The target is the Organiser of macrodomain of Terminus of chromosome, from a Gammaproteobacteria bacterium.

Target sequence, possibly a single domain of the protein: MTIEKITMADQFYATQWLHVMLNKDDWLSSQIDQVVKARDEFKKICLANTPDRLNDFCKTWLSPTQWAELDKTITAARERRKSTAEQDEHHAGVNLTHRAKFILERLSKQYDCSISDVIEQHLVDRVNCDLPSN

Starting nanobody (VHH), numbered sequentially along the chain: QVQLQESGGGLVQAGGSLRLSCKASGIFSKLYDMTWYRQAPGKERELVALIYSSGSPNTVDSVKGRFTISRDNVQNTVYLEMNNLKPEDTAVYYCNAEDLLTLLDYWGQGTQVTVSS

In silico complex, binder last:
């Protein structure tokens, strides 16, 4: 199944994915002036992020092949959110400040996904290591 | 919290060579993509070369074959080797480091390169 647009529920995952890929050697372009230009525009989007600005960015900068990569990963993320909502998962406890918990709960409701999905969608590519097996 | 210091600039005759250095202090450079820019008098700052945190180098077409960017993670230093210099390469050269997690940029003070005809 292909996606037509990045939605609000996709926004944090798509932003993080793009951040990683734009910093991956030559993924966007072999011409570094194009790479730097795209990164500068992406930084501006990150300051005041919306799905519309992300979709416009992708239309401007991504080839159909690169869009297909994003489409595939967003489709998988949407399926994970759907599966998580339908089934219990094993959980690990962690101590958070009250403020951190509130922020995660607010984001979870805003993006219609679990707190675990909020964390995994925003942090997974920043870890730069293998994730533990479930 | 990252400080960058360029060095190695100077006066050189056309056809000559220089090696610029950019030493990073306070943070290990493996987390940053490092970039060289230059600005000639009366002109806008322009990109020259980038080296990814992976160590993968690249240069803009106008200096390809003449300039080489490299990094030494032990010394936390990025180099720009400039060969076959031309008067149009005359500029202040700046290095830049980007923190991939925060998207914040850090800039050096610049080093003057002057190429006489």
């Amino acid at each position: 199944m292909t996606i037509e647009k990045i939605t609000m529920a996709d926004q944090f995952y798509a932003t993080q994915w793009l951040h990683v890929m734009l910093n991956k050697d030559d993924w966007l372009s072999s011409q570094i002036d194009q790479v730097v230009k795209a990164r500068d525009e992406f930084k501006k989007i990150c300051l005041a992020n919306t799905p519309d600005r992300l979709n416009d960015f992708c239309k401007t900068w991504l080839s159909p092949t690169q869009w297909a990569e994003l489409d595939k990963t967003i489709t998988a993320a949407r399926e994970r959110r759907k599966s998580t909502a339908e089934q219990d998962e094993h959980h690990a406890g962690v101590n958070l400040t009250h403020r951190a918990k509130f922020i995660l709960e607010r984001l979870s409701k805003q993006y219609d996904c679990s707190i675990s999905d909020v964390i995994e969608q925003h942090l997974v590519d920043r870890v730069n290591c293998d994730l533990p097996s479930n | 919290q990252v400080q960058l210091q360029e060095s190695g600039g100077g006066l050189v005759q056309a056809g000559g060579s220089l090696r610029l250095s950019c030493k990073a202090s306070g943070i290990f450079s493996k987390l940053y993509d490092m970039t060289w820019y230059r600005q000639a008098p009366g002109k806008e700052r322009e990109l020259v070369a980038l080296i990814y945190s992976s160590g993968s180098p690249n240069t803009v077409d106008s200096v390809k074959g003449r300039f080489t960017i490299s990094r030494d993670n032990v010394q936390n230093t990025v180099y720009l080797e400039m060969n076959n210099l031309k008067p149009e390469d005359t500029a202040v050269y700046y290095c830049n480091a980007e923190d991939l997690l925060t998207l914040l940029d850090y800039w050096g003070q610049g080093t003057q390169v002057t190429v006489s005809s």

All structures and binding effects described here are computed predictions, and none is an experimental measurement.

The first trial combines Ser54Arg in the binder's CDR2 with Leu103Gln in CDR3, and predicted binding is reduced. Neither this variant nor the starting nanobody is placed reliably on the target, so contacts cannot explain the loss. The starting design remains the parent sequence, the best so far, on which each trial is built.

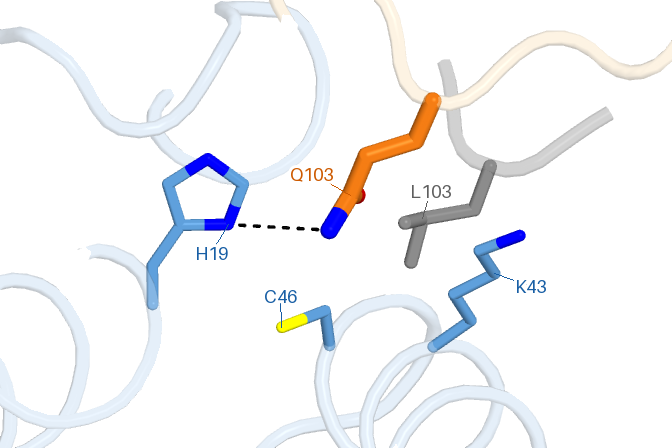
Leu103Gln near target His19, Lys43 and Cys46, with the old side chain in gray, the new one in orange and target residues in blue. Each close-up shows one of several predicted models, with close polar atoms joined by dashes; the text counts only contacts that most of the models share.

With Tyr52Glu in CDR2, predicted affinity falls. An aromatic ring gives way to a flexible acid, but the binding position is uncertain with either residue and no particular contact can be blamed.

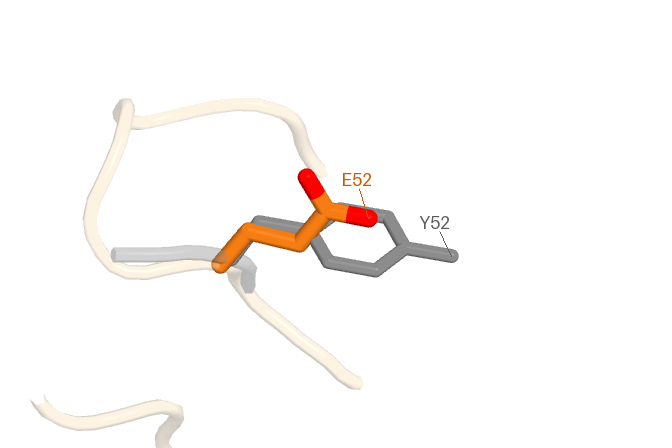
Tyr52Glu, with the old binder laid onto the new pose and no target residue close enough to draw.

Ser54Tyr weakens the modelled interaction. The edit adds considerable bulk to CDR2, though without a dependable pose the cause is unclear.

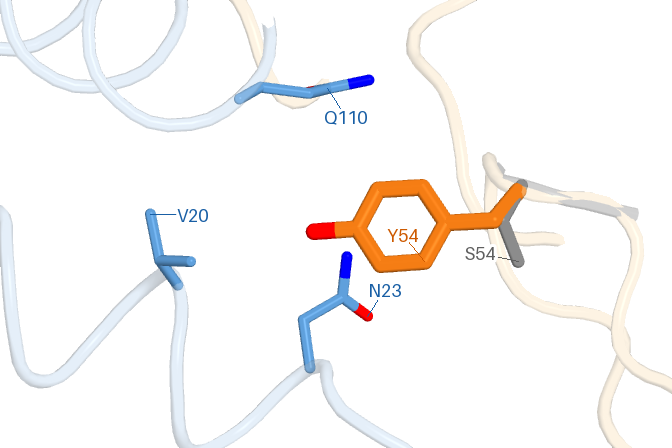
Ser54Tyr with target Val20, Asn23 and Gln110, the old binder superposed on the new pose.

Pairing Ser54Arg with Leu103Thr reduces predicted binding, and the placement stays unresolved. Both trials containing Arg54 also make position 103 polar, so the two changes cannot be judged separately.

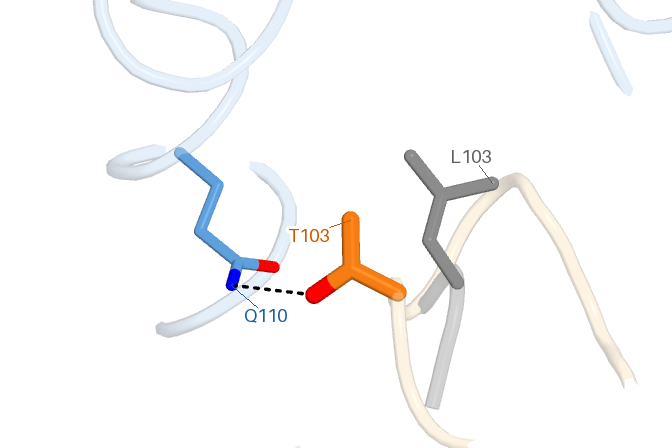
Leu103Thr with target Gln110, the old binder superposed on the new pose.

When Asn58Asp in CDR2 accompanies Leu100Pro in CDR3, predicted affinity falls. One edit adds a negative charge and the other restricts the loop backbone, but there is no trustworthy interface to show which matters.

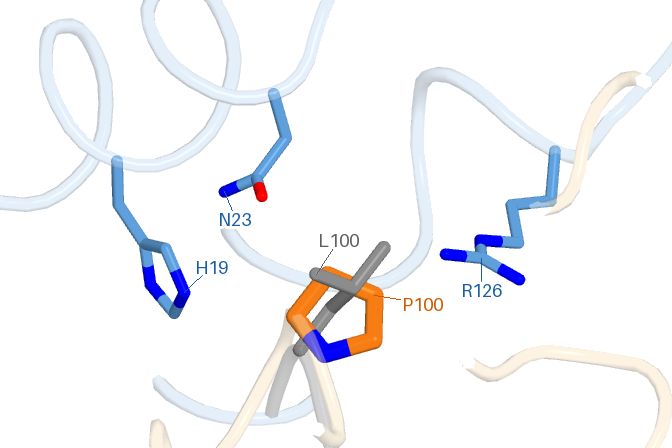
Leu100Pro with target His19, Asn23 and Arg126, the old binder superposed on the new pose.

Ser56Thr in CDR2 leaves predicted binding essentially unchanged. Whereas Ser56 has no reliable placement, Thr56 is modelled lying against target Asp25 and hydrogen bonding to it. This brings no clear advantage, and the starting design is still the parent sequence.

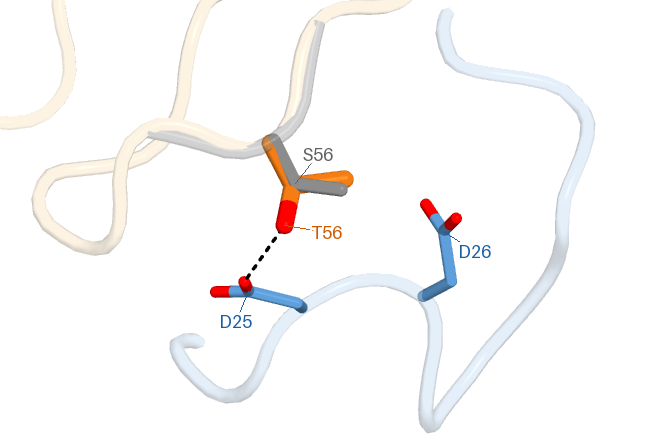
Ser56Thr beside target Asp25 and Asp26, the old binder superposed on the new pose.

Leu31Ala in CDR1 together with Ser56Lys improves predicted binding. The nanobody now has a defined position, in which Lys56 forms a salt bridge with target Asp26 and Ala31 makes no consistent contact. A long, positive side chain plausibly suits this acidic target loop, but neither edit is tested alone, and removing the leucine could help indirectly. Both edits enter the parent sequence.

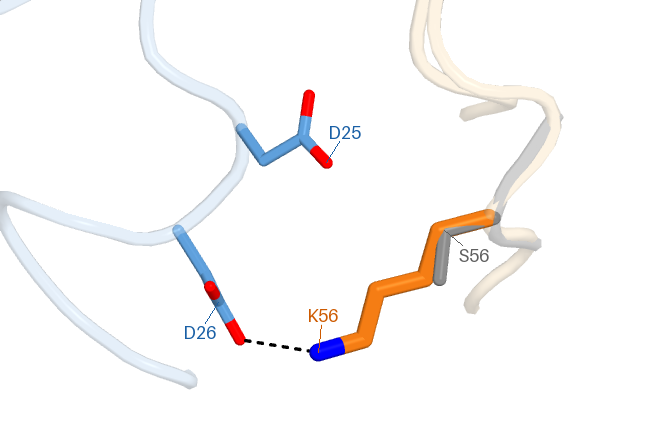
Ser56Lys beside target Asp25 and Asp26, the old binder superposed on the new pose.

Leu50Tyr in CDR2 makes the modelled interaction much weaker. In the parent sequence Leu50 rests against target Ile32, a pairing of aliphatic side chains, and with tyrosine the binding position becomes uncertain. The larger, more polar ring may fit this hydrophobic spot poorly.

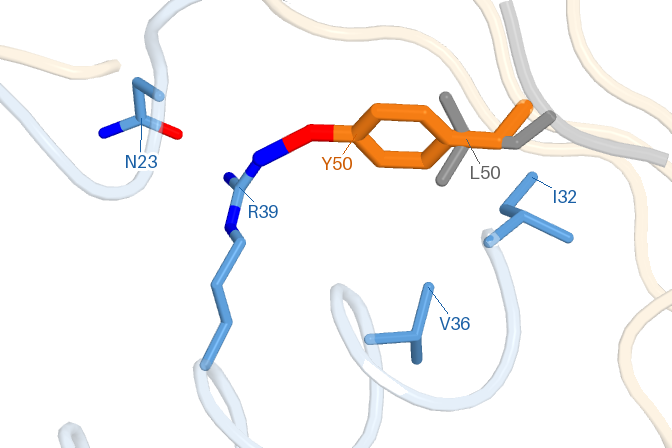
Leu50Tyr among target Asn23, Ile32, Val36 and Arg39.

Predicted affinity falls sharply with Tyr52Ser. The parent's Tyr52 lies against target Asp25 and hydrogen bonds to its backbone, while the serine variant has no dependable pose. Serine keeps a hydroxyl but probably lacks the reach and surface to replace the ring.

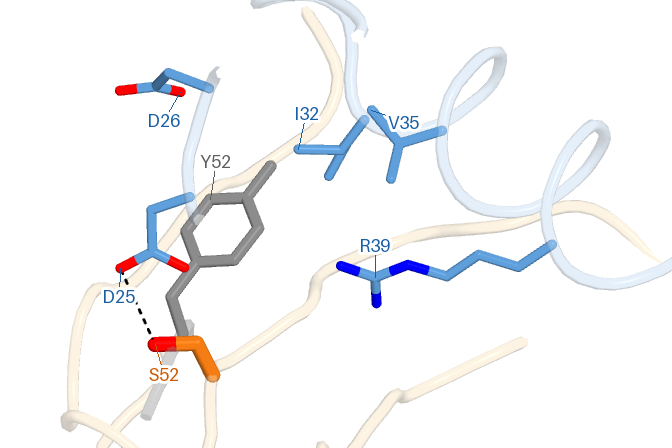
Tyr52Ser with target Asp25, Asp26, Ile32, Val35 and Arg39.

Combining Tyr52Ser with Thr59Leu, also in CDR2, greatly reduces predicted binding. Thr59 only grazes target Ile32 in the parent, and the double variant cannot be placed reliably. Tyr52Ser alone already causes a large loss, so the trial shows only that Leu59 does not make up for it.

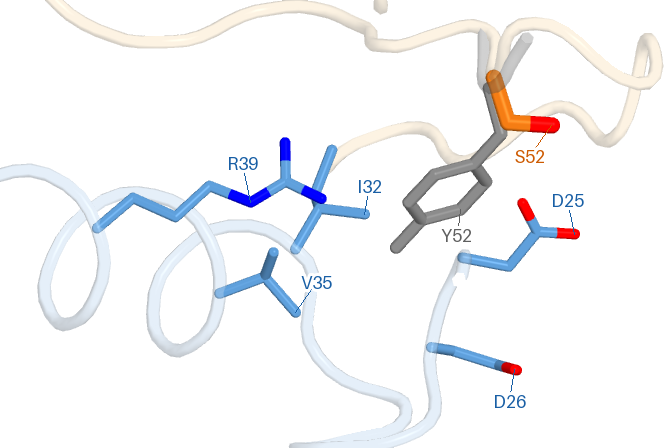
Tyr52Ser with target Asp25, Asp26, Ile32, Val35 and Arg39, the variant laid onto the earlier design's pose.

With Leu50Val, the modelled interaction gets far weaker. The pose that holds Leu50 against target Ile32 is no longer well defined, perhaps because valine is too short to fill the space. Since both a larger and a smaller residue fare badly, the site appears to select for leucine's size and shape.

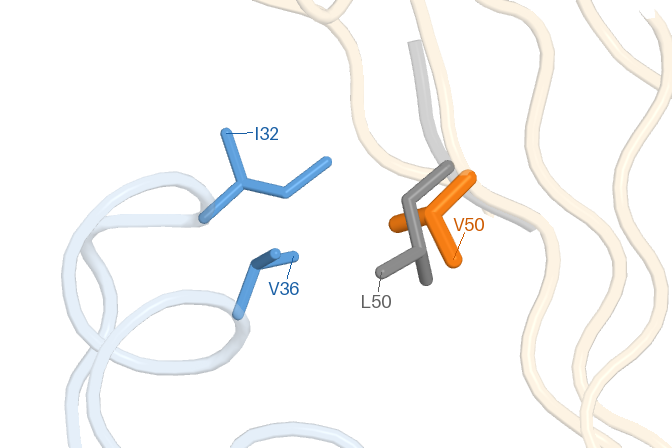
Leu50Val near target Ile32 and Val36.

Thr102Leu in CDR3 raises predicted affinity. Neither residue touches the target consistently, and the differences lie elsewhere in the loop. Binder Leu100 gains packing against target Leu22, Arg39 and Lys43, while binder Leu103 leaves target His19 and binder Asp105 loses its salt bridge to Lys43. The benefit may therefore come from a shift in CDR3 that seats Leu100 more fully. Leu102 is carried forward in the parent sequence.

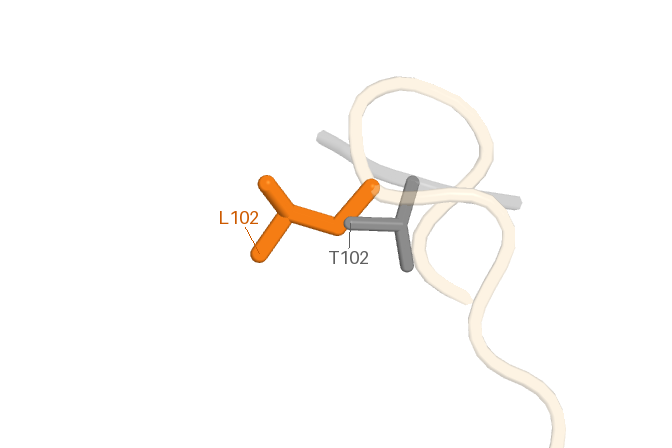
Thr102Leu, with the old binder laid onto the new pose and no target residue within drawing range.

Asn58Trp causes a large fall in predicted affinity. The binder's Asn58 hydrogen bonds to the backbone of target Ser30 and sits against Ile32, whereas the tryptophan variant has no settled position. A bulky indole is probably unable to reproduce the close fit of the small amide.

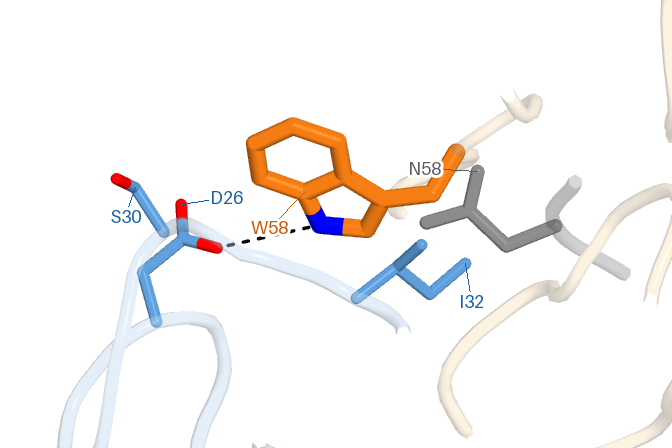
Asn58Trp near target Asp26, Ser30 and Ile32.

After Glu98Asp in CDR3, predicted binding is about the same. Glu98 packs against target Lys43 and forms a salt bridge with it, but also lies near the like charge of target Asp40. The shorter Asp98 keeps the salt bridge and loses both the packing and the unfavorable neighbor, changes that may offset each other. The parent sequence retains Glu98.

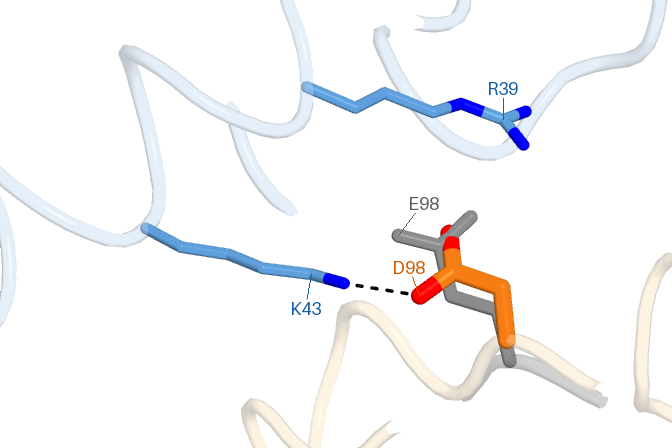
Glu98Asp beside target Arg39 and Lys43.

Asp33Glu in CDR1 strongly reduces predicted binding. The binder's Asp33 forms a salt bridge with target Arg39, and with glutamate the pose becomes unreliable even though the charge is preserved. This pairing seems to depend on exact geometry, so a single extra methylene may misplace the carboxylate.

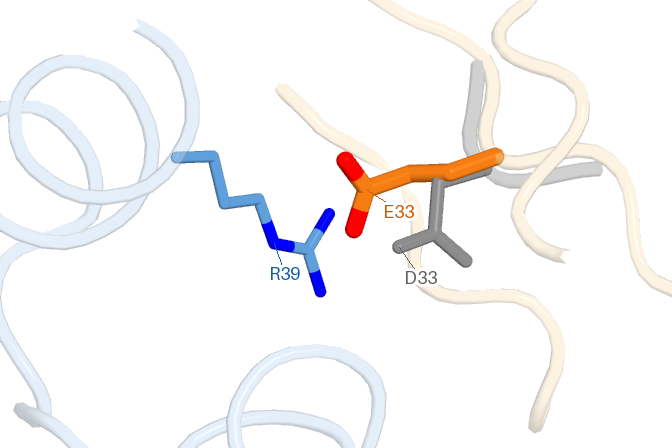
Asp33Glu with target Arg39, the variant laid onto the earlier design's pose.

The modelled interaction gets much weaker with Tyr52Met. In the current parent, Tyr52 packs against target Asp25 and Asp26 and hydrogen bonds to the Asp25 backbone, while the methionine variant is not placed with confidence. Methionine offers bulk without a ring or hydroxyl. Taken with the glutamate and serine results, this suggests that the position needs tyrosine's combination of a flat surface and a hydrogen bond donor.

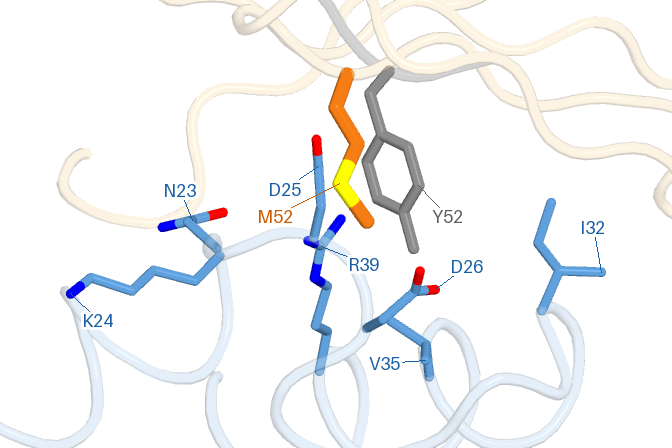
Tyr52Met with nearby target residues including Asp25, Asp26, Ile32 and Arg39.

Leu100Phe in CDR3 greatly improves predicted binding. Leu100 packs against target Leu22, Asn23, Arg39 and Lys43. Phe100 keeps these partners, extends to His19 and Phe42, and hydrogen bonds to His19 through its own backbone. The ring probably fills this site between helices more completely, meeting hydrophobic residues and the aliphatic stems of the basic ones. Elsewhere, binder Leu101 gains contact with target Asn23 and binder Leu103 returns to His19. Binder Tyr52 moves its hydrogen bond from the Asp25 backbone to Asp26, against which it no longer packs. The edit is kept.

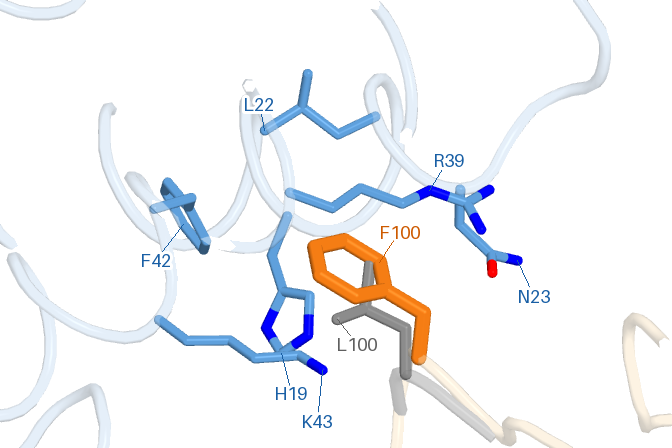
Leu100Phe among target His19, Leu22, Asn23, Arg39, Phe42 and Lys43, the old binder superposed on the new pose.

The best design overall carries Leu31Ala, Ser56Lys, Leu100Phe and Thr102Leu. Its interface is modelled with confidence, and its predicted binding is greatly improved over the start.

Final sequence: QVQLQESGGGLVQAGGSLRLSCKASGIFSKAYDMTWYRQAPGKERELVALIYSSGKPNTVDSVKGRFTISRDNVQNTVYLEMNNLKPEDTAVYYCNAEDFLLLLDYWGQGTQVTVSS

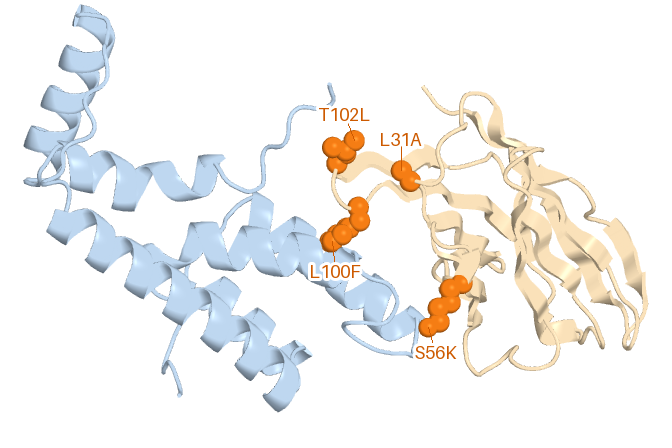
The final complex, with the target in pale blue, the binder in pale orange and side chains that differ from the start as orange spheres.

On this target, the predictions favor an aromatic residue at binder position 100, with phenylalanine filling the site lined by target His19, Leu22, Asn23, Arg39, Phe42 and Lys43. Binder Leu101 and Leu103 pack alongside it, and Leu102 seems to help indirectly. The target's basic residues are best met by acids: binder Asp33 pairs with Arg39, and Glu98 with both Arg39 and Lys43. Aspartate does about as well at 98 when tested alongside Leu100, but position 33 does not tolerate the longer acid.

At the target's acidic Asp25 and Asp26, the models favor hydrogen bond donors and a positive charge, supplied by binder Tyr52, Ser54 and Lys56, the last tested only together with Ala31. Target Ile32 calls for a close, largely aliphatic fit from binder Leu50 and framework Leu47 and Val60, with the compact Asn58 also bonding to the target's Ser30 backbone. The predictions argue against replacing Tyr52, making position 50 larger or smaller, adding bulk at 54 or 58, and lengthening Asp33.